# A nanobody against a cupin domain protein

A methionine on a loop of the target, a cupin domain protein from Planctomycetota, offers a flexible, greasy side chain right beside an aspartate. Nearby strands supply aromatic rings and a glutamate, and another loop carries a glutamine and two serines. The binder is a nanobody that reaches this site with its three variable loops, CDR1, CDR2 and CDR3.

Target sequence: MDIPQVINAGDASIGDMGQGYLVTGKNVDLRRWDEEPGNACQSSCRDYETVGYLISGQMEIEINGQCATLNPGDSWLVPAGAKHHYRIIETIVAIEATSPPGRFQHKDE

Starting nanobody: DVQLQESGGGLVQAGGSLRLSCAASGSIDSLDAIGWWRQAPGKEREFVARINLFGSIKLADSVKGRFTISIDSAENTLALQMNRLKPEDTAVYYCFAVLGRRYWGQGTQVTVSS

Every structure and outcome here comes from a structure prediction model, and nothing has been measured in an experiment. Residues are numbered sequentially along each chain, without an antibody numbering scheme. Each step makes one or more mutations in the best design so far and is compared with it.

## I28V + N52T + S56T

What happens when I28V in CDR1 joins N52T and S56T in CDR2?

The combination is predicted to diminish binding sharply and is dropped. Originally, the binder's Ile28 backbone hydrogen-bonds to target Gln42, Asn52 bonds to target Met17 and Glu35, and Ser56 bonds to target Glu35 and Glu36. The variant has no reliable pose. Branched threonines may fit this network poorly, but no single mutation can be blamed.

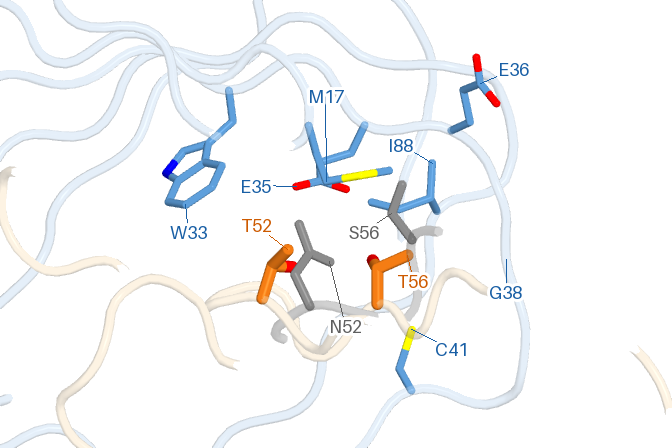
S56T and N52T near target Met17, Glu35 and Glu36, with old side chains gray, new ones orange and target residues blue. In every panel, a dashed line is a polar contact in that particular model; the text counts only contacts that most of the models share.

## I28N

How does the polar substitution I28N fare in CDR1?

It is predicted to weaken binding, so Ile28 stays. The isoleucine bonds to target Gln42 through its backbone, which asparagine could also do, yet the model cannot place this variant confidently. Perhaps the hydrophobic side chain supports the loop's shape.

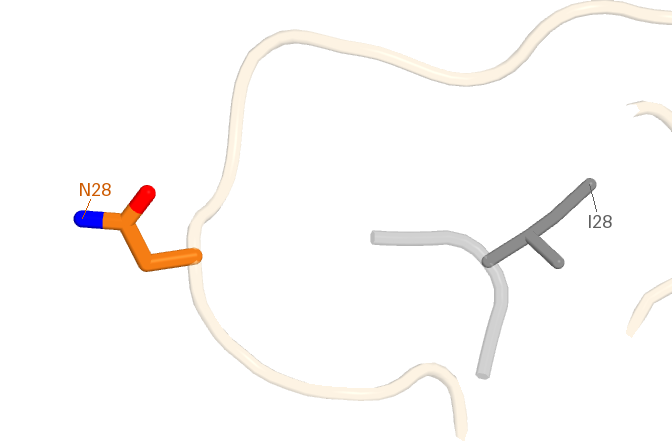
I28N laid onto the earlier pose, with no target residue close enough to draw.

## D29N + S30M

What do D29N and S30M do together in CDR1?

They are predicted to boost binding, and both are carried forward. Asn29 keeps the aspartate's backbone bond to target Ser43 and adds hydrogen bonds to target Gln42 and the Cys41 backbone, plausibly because an amide can donate as well as accept. Where Ser30 only grazes target Ser43, the longer Met30 packs against it and Lys83. The binder's Asp32 also gains a bond to target Ser44. Either mutation, or both, may be responsible.

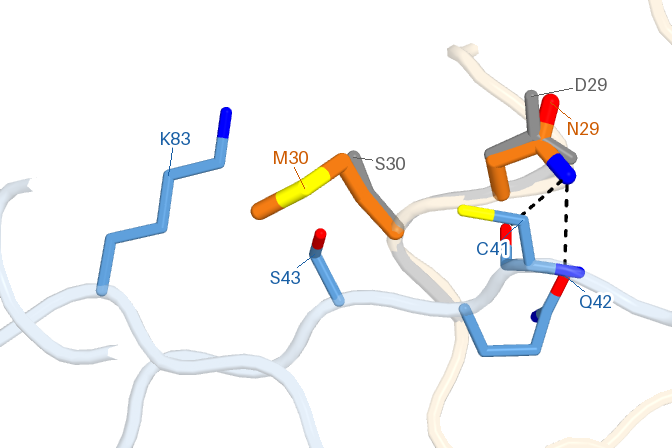
D29N and S30M with target Cys41, Gln42, Ser43 and Lys83.

## L31T + R50I + R101S

What follows from one mutation in each loop, L31T, R50I and R101S?

This design is more likely to bind, by the model, and becomes the best design so far. Leu31 bonds to target Gln42 through its backbone, whereas Thr31 can use its hydroxyl. Ile50 packs on target Met17, a hydrophobic match where arginine only brushes the surface. Ser101 skims target Lys107 and Asp108, replacing an arginine with no steady contact.

Elsewhere, the binder's Asp32 and Ile51 gain packing on target Arg46 and Gln42, respectively, and its Lys58 bonds to the target's Asp34 backbone. This step cannot divide the credit.

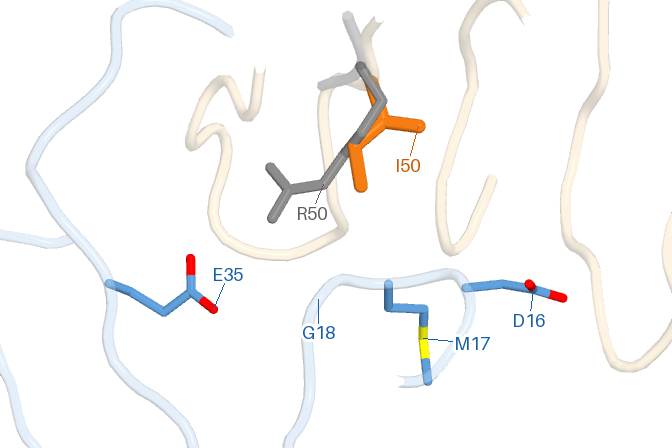
R50I with target Asp16, Met17, Gly18 and Glu35.

## F54H

What is the effect of exchanging rings in CDR2 with F54H?

The variant is far inferior by the score, and Phe54 stays. Phenylalanine lies against target Trp33, Glu35, Tyr86 and Ile88, a largely hydrophobic patch. Histidine yields no dependable pose, and its smaller, polar ring probably suits that surface less well.

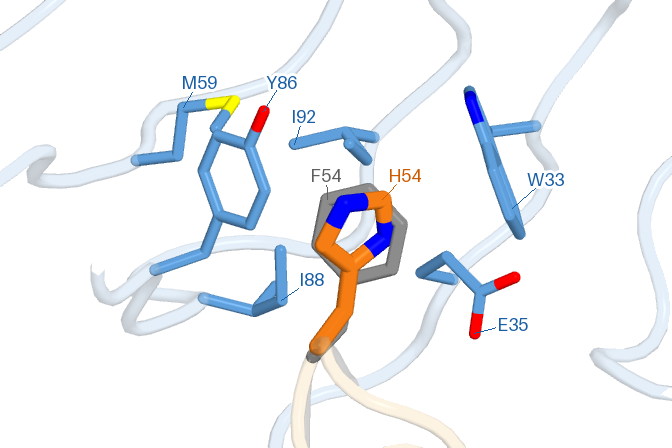
F54H laid onto the earlier pose, with target Trp33, Glu35, Tyr86 and Ile88.

## S56I + L99M

How does the design respond to S56I in CDR2 with L99M in CDR3?

The pair is predicted to be strongly deleterious and is discarded, with no settled pose. Isoleucine lacks the hydroxyl that Ser56 offers to target Glu35 and the Glu36 backbone. Leu99 has no steady target contact, so position 56 is the likelier cause, though the two are not separated.

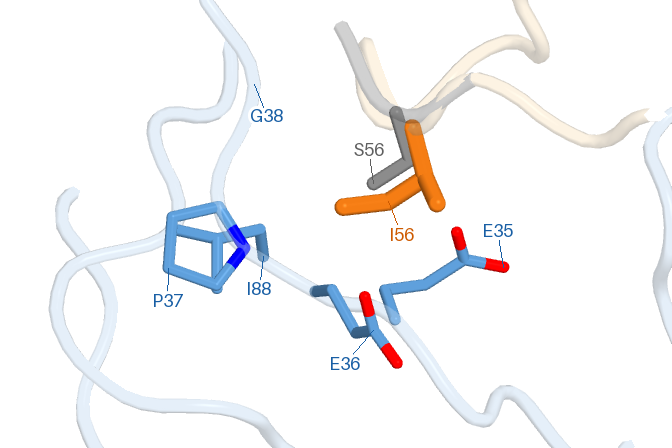
S56I laid onto the earlier pose, with target Glu35, Glu36 and Gly38.

## N52Y + F54L + S56K

What comes of making N52Y, F54L and S56K together in CDR2?

The design is much less likely to bind, by the model, and none of the three is kept. Tyrosine and lysine replace short residues that hydrogen-bond to target Glu35, while leucine removes the ring lying against target Trp33 and Tyr86. No trustworthy pose emerges. Crowding and lost packing are both plausible.

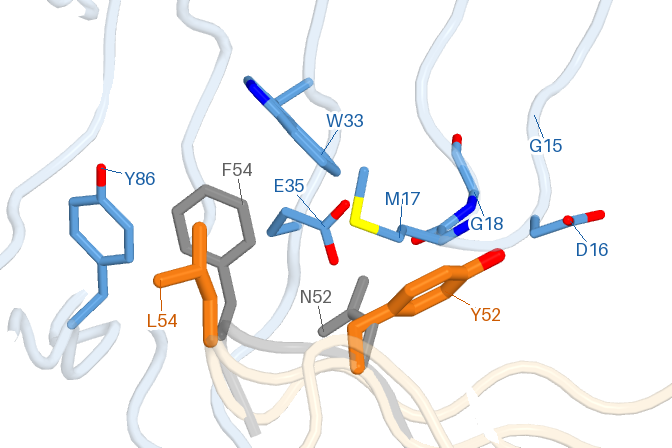
F54L and N52Y laid onto the earlier pose, with target Met17, Trp33, Glu35 and Tyr86.

## N52D

What does N52D, which keeps the shape and adds a charge, do in CDR2?

It is predicted to weaken binding greatly, so Asn52 remains. Asparagine packs on target Met17 and hydrogen-bonds to its backbone and to Glu35. The variant's pose is uncertain, but aspartate would lose the amide donor and bring a negative charge beside the glutamate.

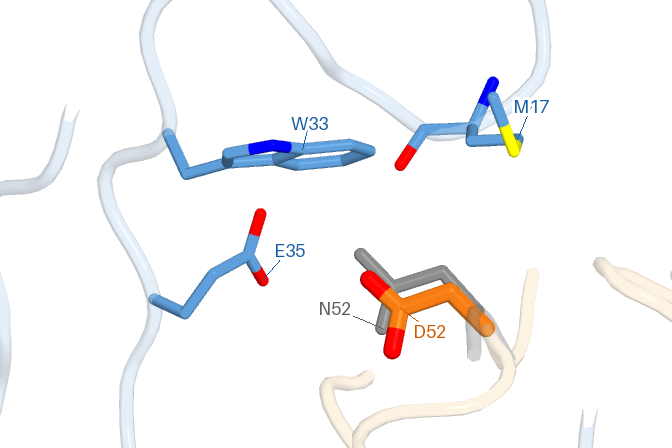
N52D laid onto the earlier pose, with target Met17, Trp33 and Glu35.

## N29A + A33Y

How do N29A and A33Y affect CDR1?

Together they are predicted to diminish binding markedly and are set aside, with no confident placement. Alanine cannot make the side-chain bonds from Asn29 to target Cys41 and Gln42. Tyrosine may also be too large where the binder's Ala33 rests on target Met17. Either could account for the result.

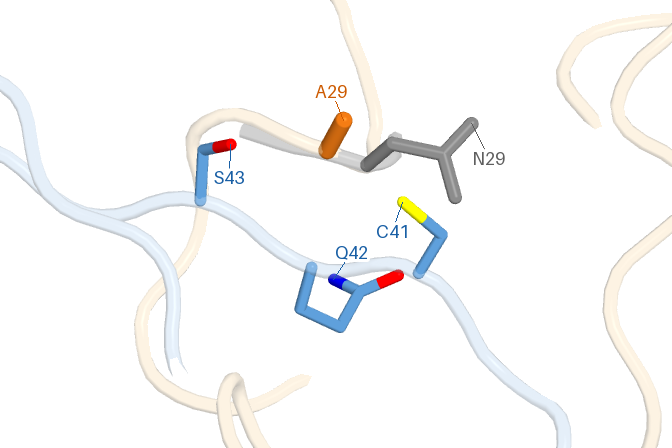
N29A laid onto the earlier pose, with target Cys41, Gln42 and Ser43.

## I28V

What happens when I28V alone trims a carbon from CDR1?

It is far inferior by the score, and Ile28 is retained. The backbone bond to target Gln42 gives way to a glancing contact. Since asparagine also fares worse here, isoleucine's full hydrophobic bulk may help position the loop. This mutation could have contributed to the first step's result too.

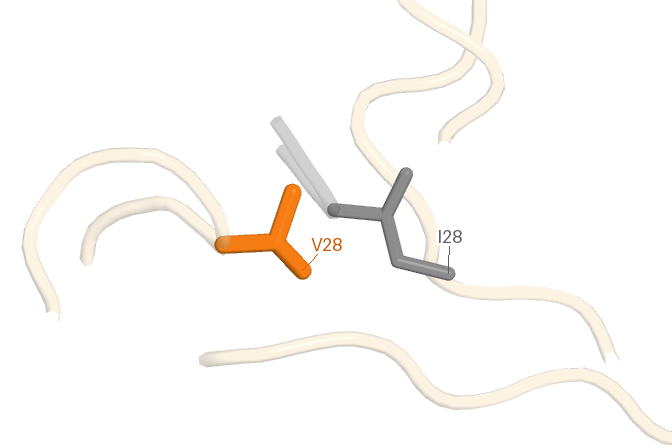
I28V, with no target residue close enough to draw.

## S101N + R102L + Y103W

What results from changing consecutive CDR3 residues with S101N, R102L and Y103W?

The set is predicted to be highly deleterious and is dropped, its pose unresolved. Arg102 packs on target Asp16 and forms a salt bridge with it, which leucine cannot do. Ser101 touches the target only lightly and Tyr103 has no steady contact, so the lost charge is a reasonable but unproven explanation.

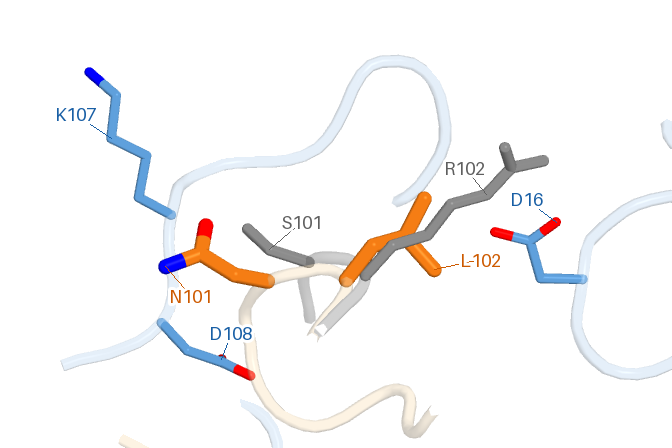
R102L and S101N laid onto the earlier pose, with target Asp16, Lys107 and Asp108.

## T31L

What does T31L, restoring the starting residue in CDR1, do?

It is predicted to weaken binding substantially, so Thr31 stays. The side-chain bond to target Gln42 is replaced by a backbone bond, and the binder's Ile50 loses its packing on target Met17. A new backbone bond from binder Gly100 to target Asp108 evidently does not compensate. This reversal shows that threonine matters in the current design, probably through its small size and hydroxyl.

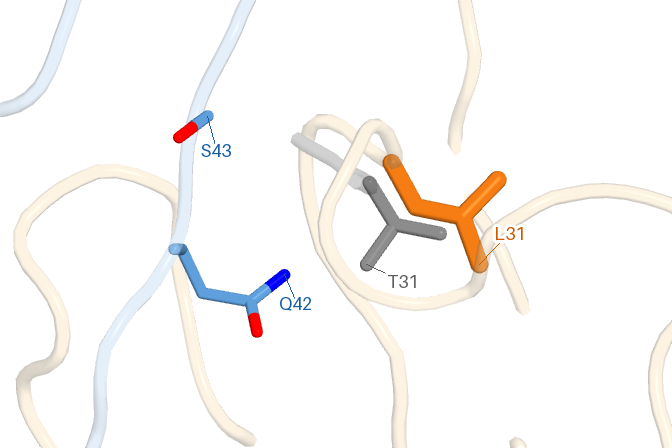
T31L with target Gln42 and Ser43.

## S56Q

How does a longer polar residue, S56Q, fare in CDR2?

The variant is much less likely to bind, by the model, and Ser56 is kept. No firm pose is found. Glutamine can form hydrogen bonds, but may overreach target Glu35 and the Glu36 backbone. Every replacement tried here is larger than serine, though only this one is tested alone.

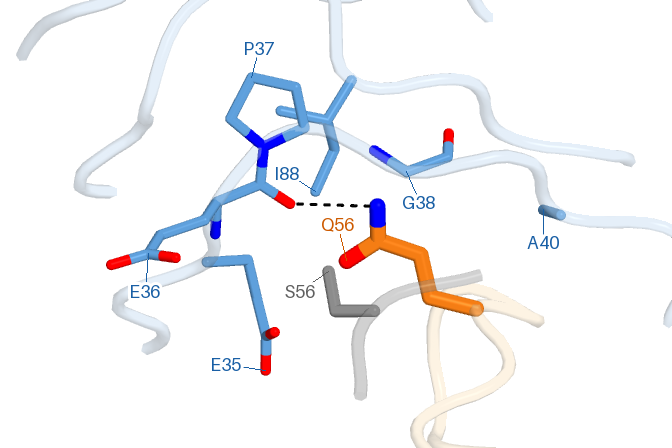
S56Q with target Glu35, Glu36 and Gly38.

## N29H

What is the effect of placing a ring in CDR1 with N29H?

It is predicted to strengthen binding and is carried forward. His29 preserves asparagine's hydrogen bonds to target Cys41, Gln42 and Ser43, consistent with a ring that can both donate and accept. The binder's Ile51 loses its packing on target Gln42. These contacts do not explain the gain.

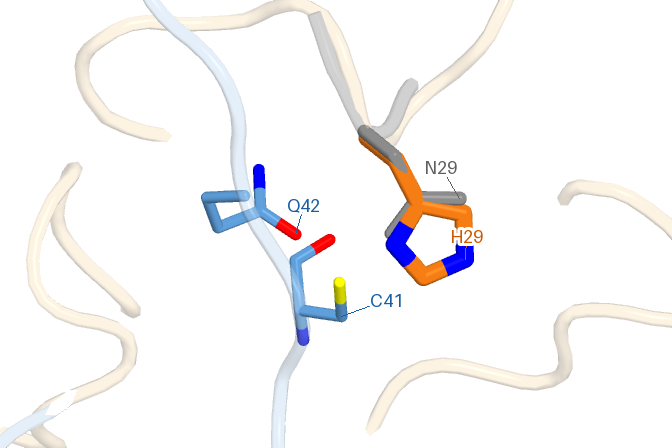
N29H with target Cys41 and Gln42.

## I50T + G55L + F96H

What follows from I50T and G55L in CDR2 with F96H in CDR3?

They are predicted to diminish binding severely and are discarded, leaving no reliable pose. Ile50 packs on target Met17 and Phe96 on target Asp16, and both replacements are smaller and more polar. Leucine adds bulk where Gly55 passes close to target Asn39 and Gln42. Any of these could be responsible.

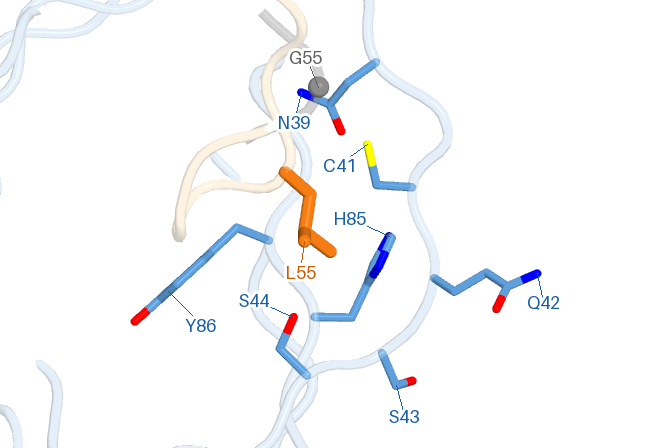
G55L with target Asn39, Cys41, Gln42 and Ser43.

## T31W + G100R

How does the design take the larger side chains of T31W in CDR1 and G100R in CDR3?

It is far inferior by the score, and neither is kept. Trp31 retains only the backbone bond to target Gln42. Arg100, like glycine, merely grazes target His106, now also brushing Cys45 and Gln105. The binder's His29 loses its backbone bond to target Gln42, and Ile50 loses its packing on target Met17. The resemblance to T31L suggests that bulk at position 31 is at least partly responsible.

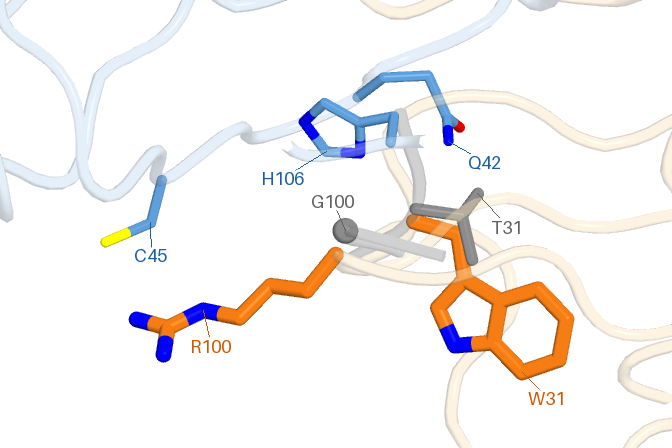
G100R and T31W with target Gln42, Cys45 and His106.

## K58H + S101Y + R102Q

What comes of K58H in CDR2 with S101Y and R102Q in CDR3?

The combination is predicted to be deleterious and is not adopted. His58 and Gln102 make hydrogen bonds to target Glu35 and Asp16, respectively, in place of salt bridges. The bond from position 58 to the target's Asp34 backbone disappears, as does the backbone bond from binder Thr31 to target Gln42. Tyr101 packs on target His106, which serine only skims, but the lost charge pairs may outweigh this.

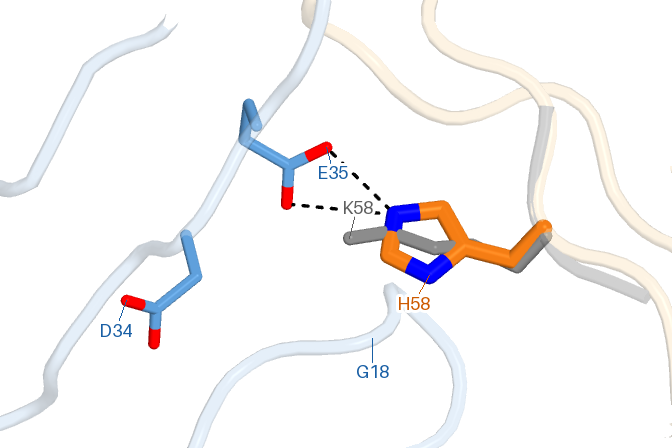
K58H with target Gly18, Asp34 and Glu35.

## The best design

The best design overall comes from the N29H step and differs from the start by D29H + S30M + L31T + R50I + R101S. It is predicted to bind far better than the starting nanobody, with moderate confidence in the modelled interface.

Final nanobody: DVQLQESGGGLVQAGGSLRLSCAASGSIHMTDAIGWWRQAPGKEREFVAIINLFGSIKLADSVKGRFTISIDSAENTLALQMNRLKPEDTAVYYCFAVLGSRYWGQGTQVTVSS

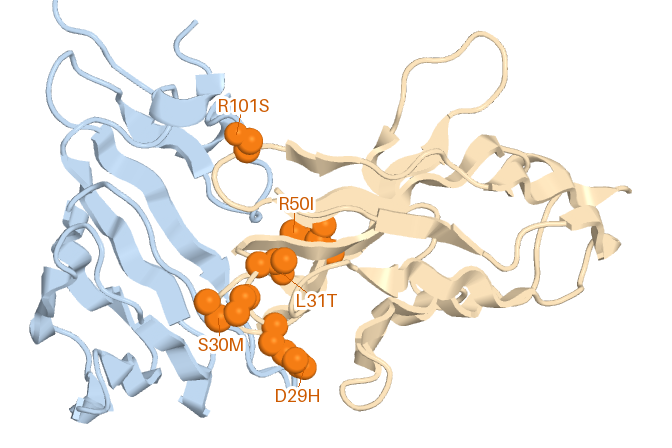
The whole final complex, with the target pale blue, the binder pale orange and side chains that differ from the start as orange spheres.

## What this target wants from a binder

Along the target's Cys41 to Ser44 loop, the predictions favor a CDR1 rich in hydrogen bonds, with histidine at 29, a small hydroxyl-bearing threonine at 31, and Asp32, which also pairs with target Arg46. Ile28 probably supports this loop, and Met30 adds packing, though its benefit is never isolated.

Around target Met17, the favored design packs Ala33, Ile50 and Leu53, while the aromatic Phe54 covers target Trp33, Tyr86 and Ile88. Target Glu35 appears to want short, neutral hydrogen-bond donors, Asn52 and Ser56. Positive Lys58 and Arg102 pair with target Glu35 and Asp16, although the evidence for them comes only from combined mutations.

The predictions argue against shrinking Ile28 or making it polar, and against bulk at 31 or 56, a negative charge at 52, a polar ring at 54, and giving up the salt bridges.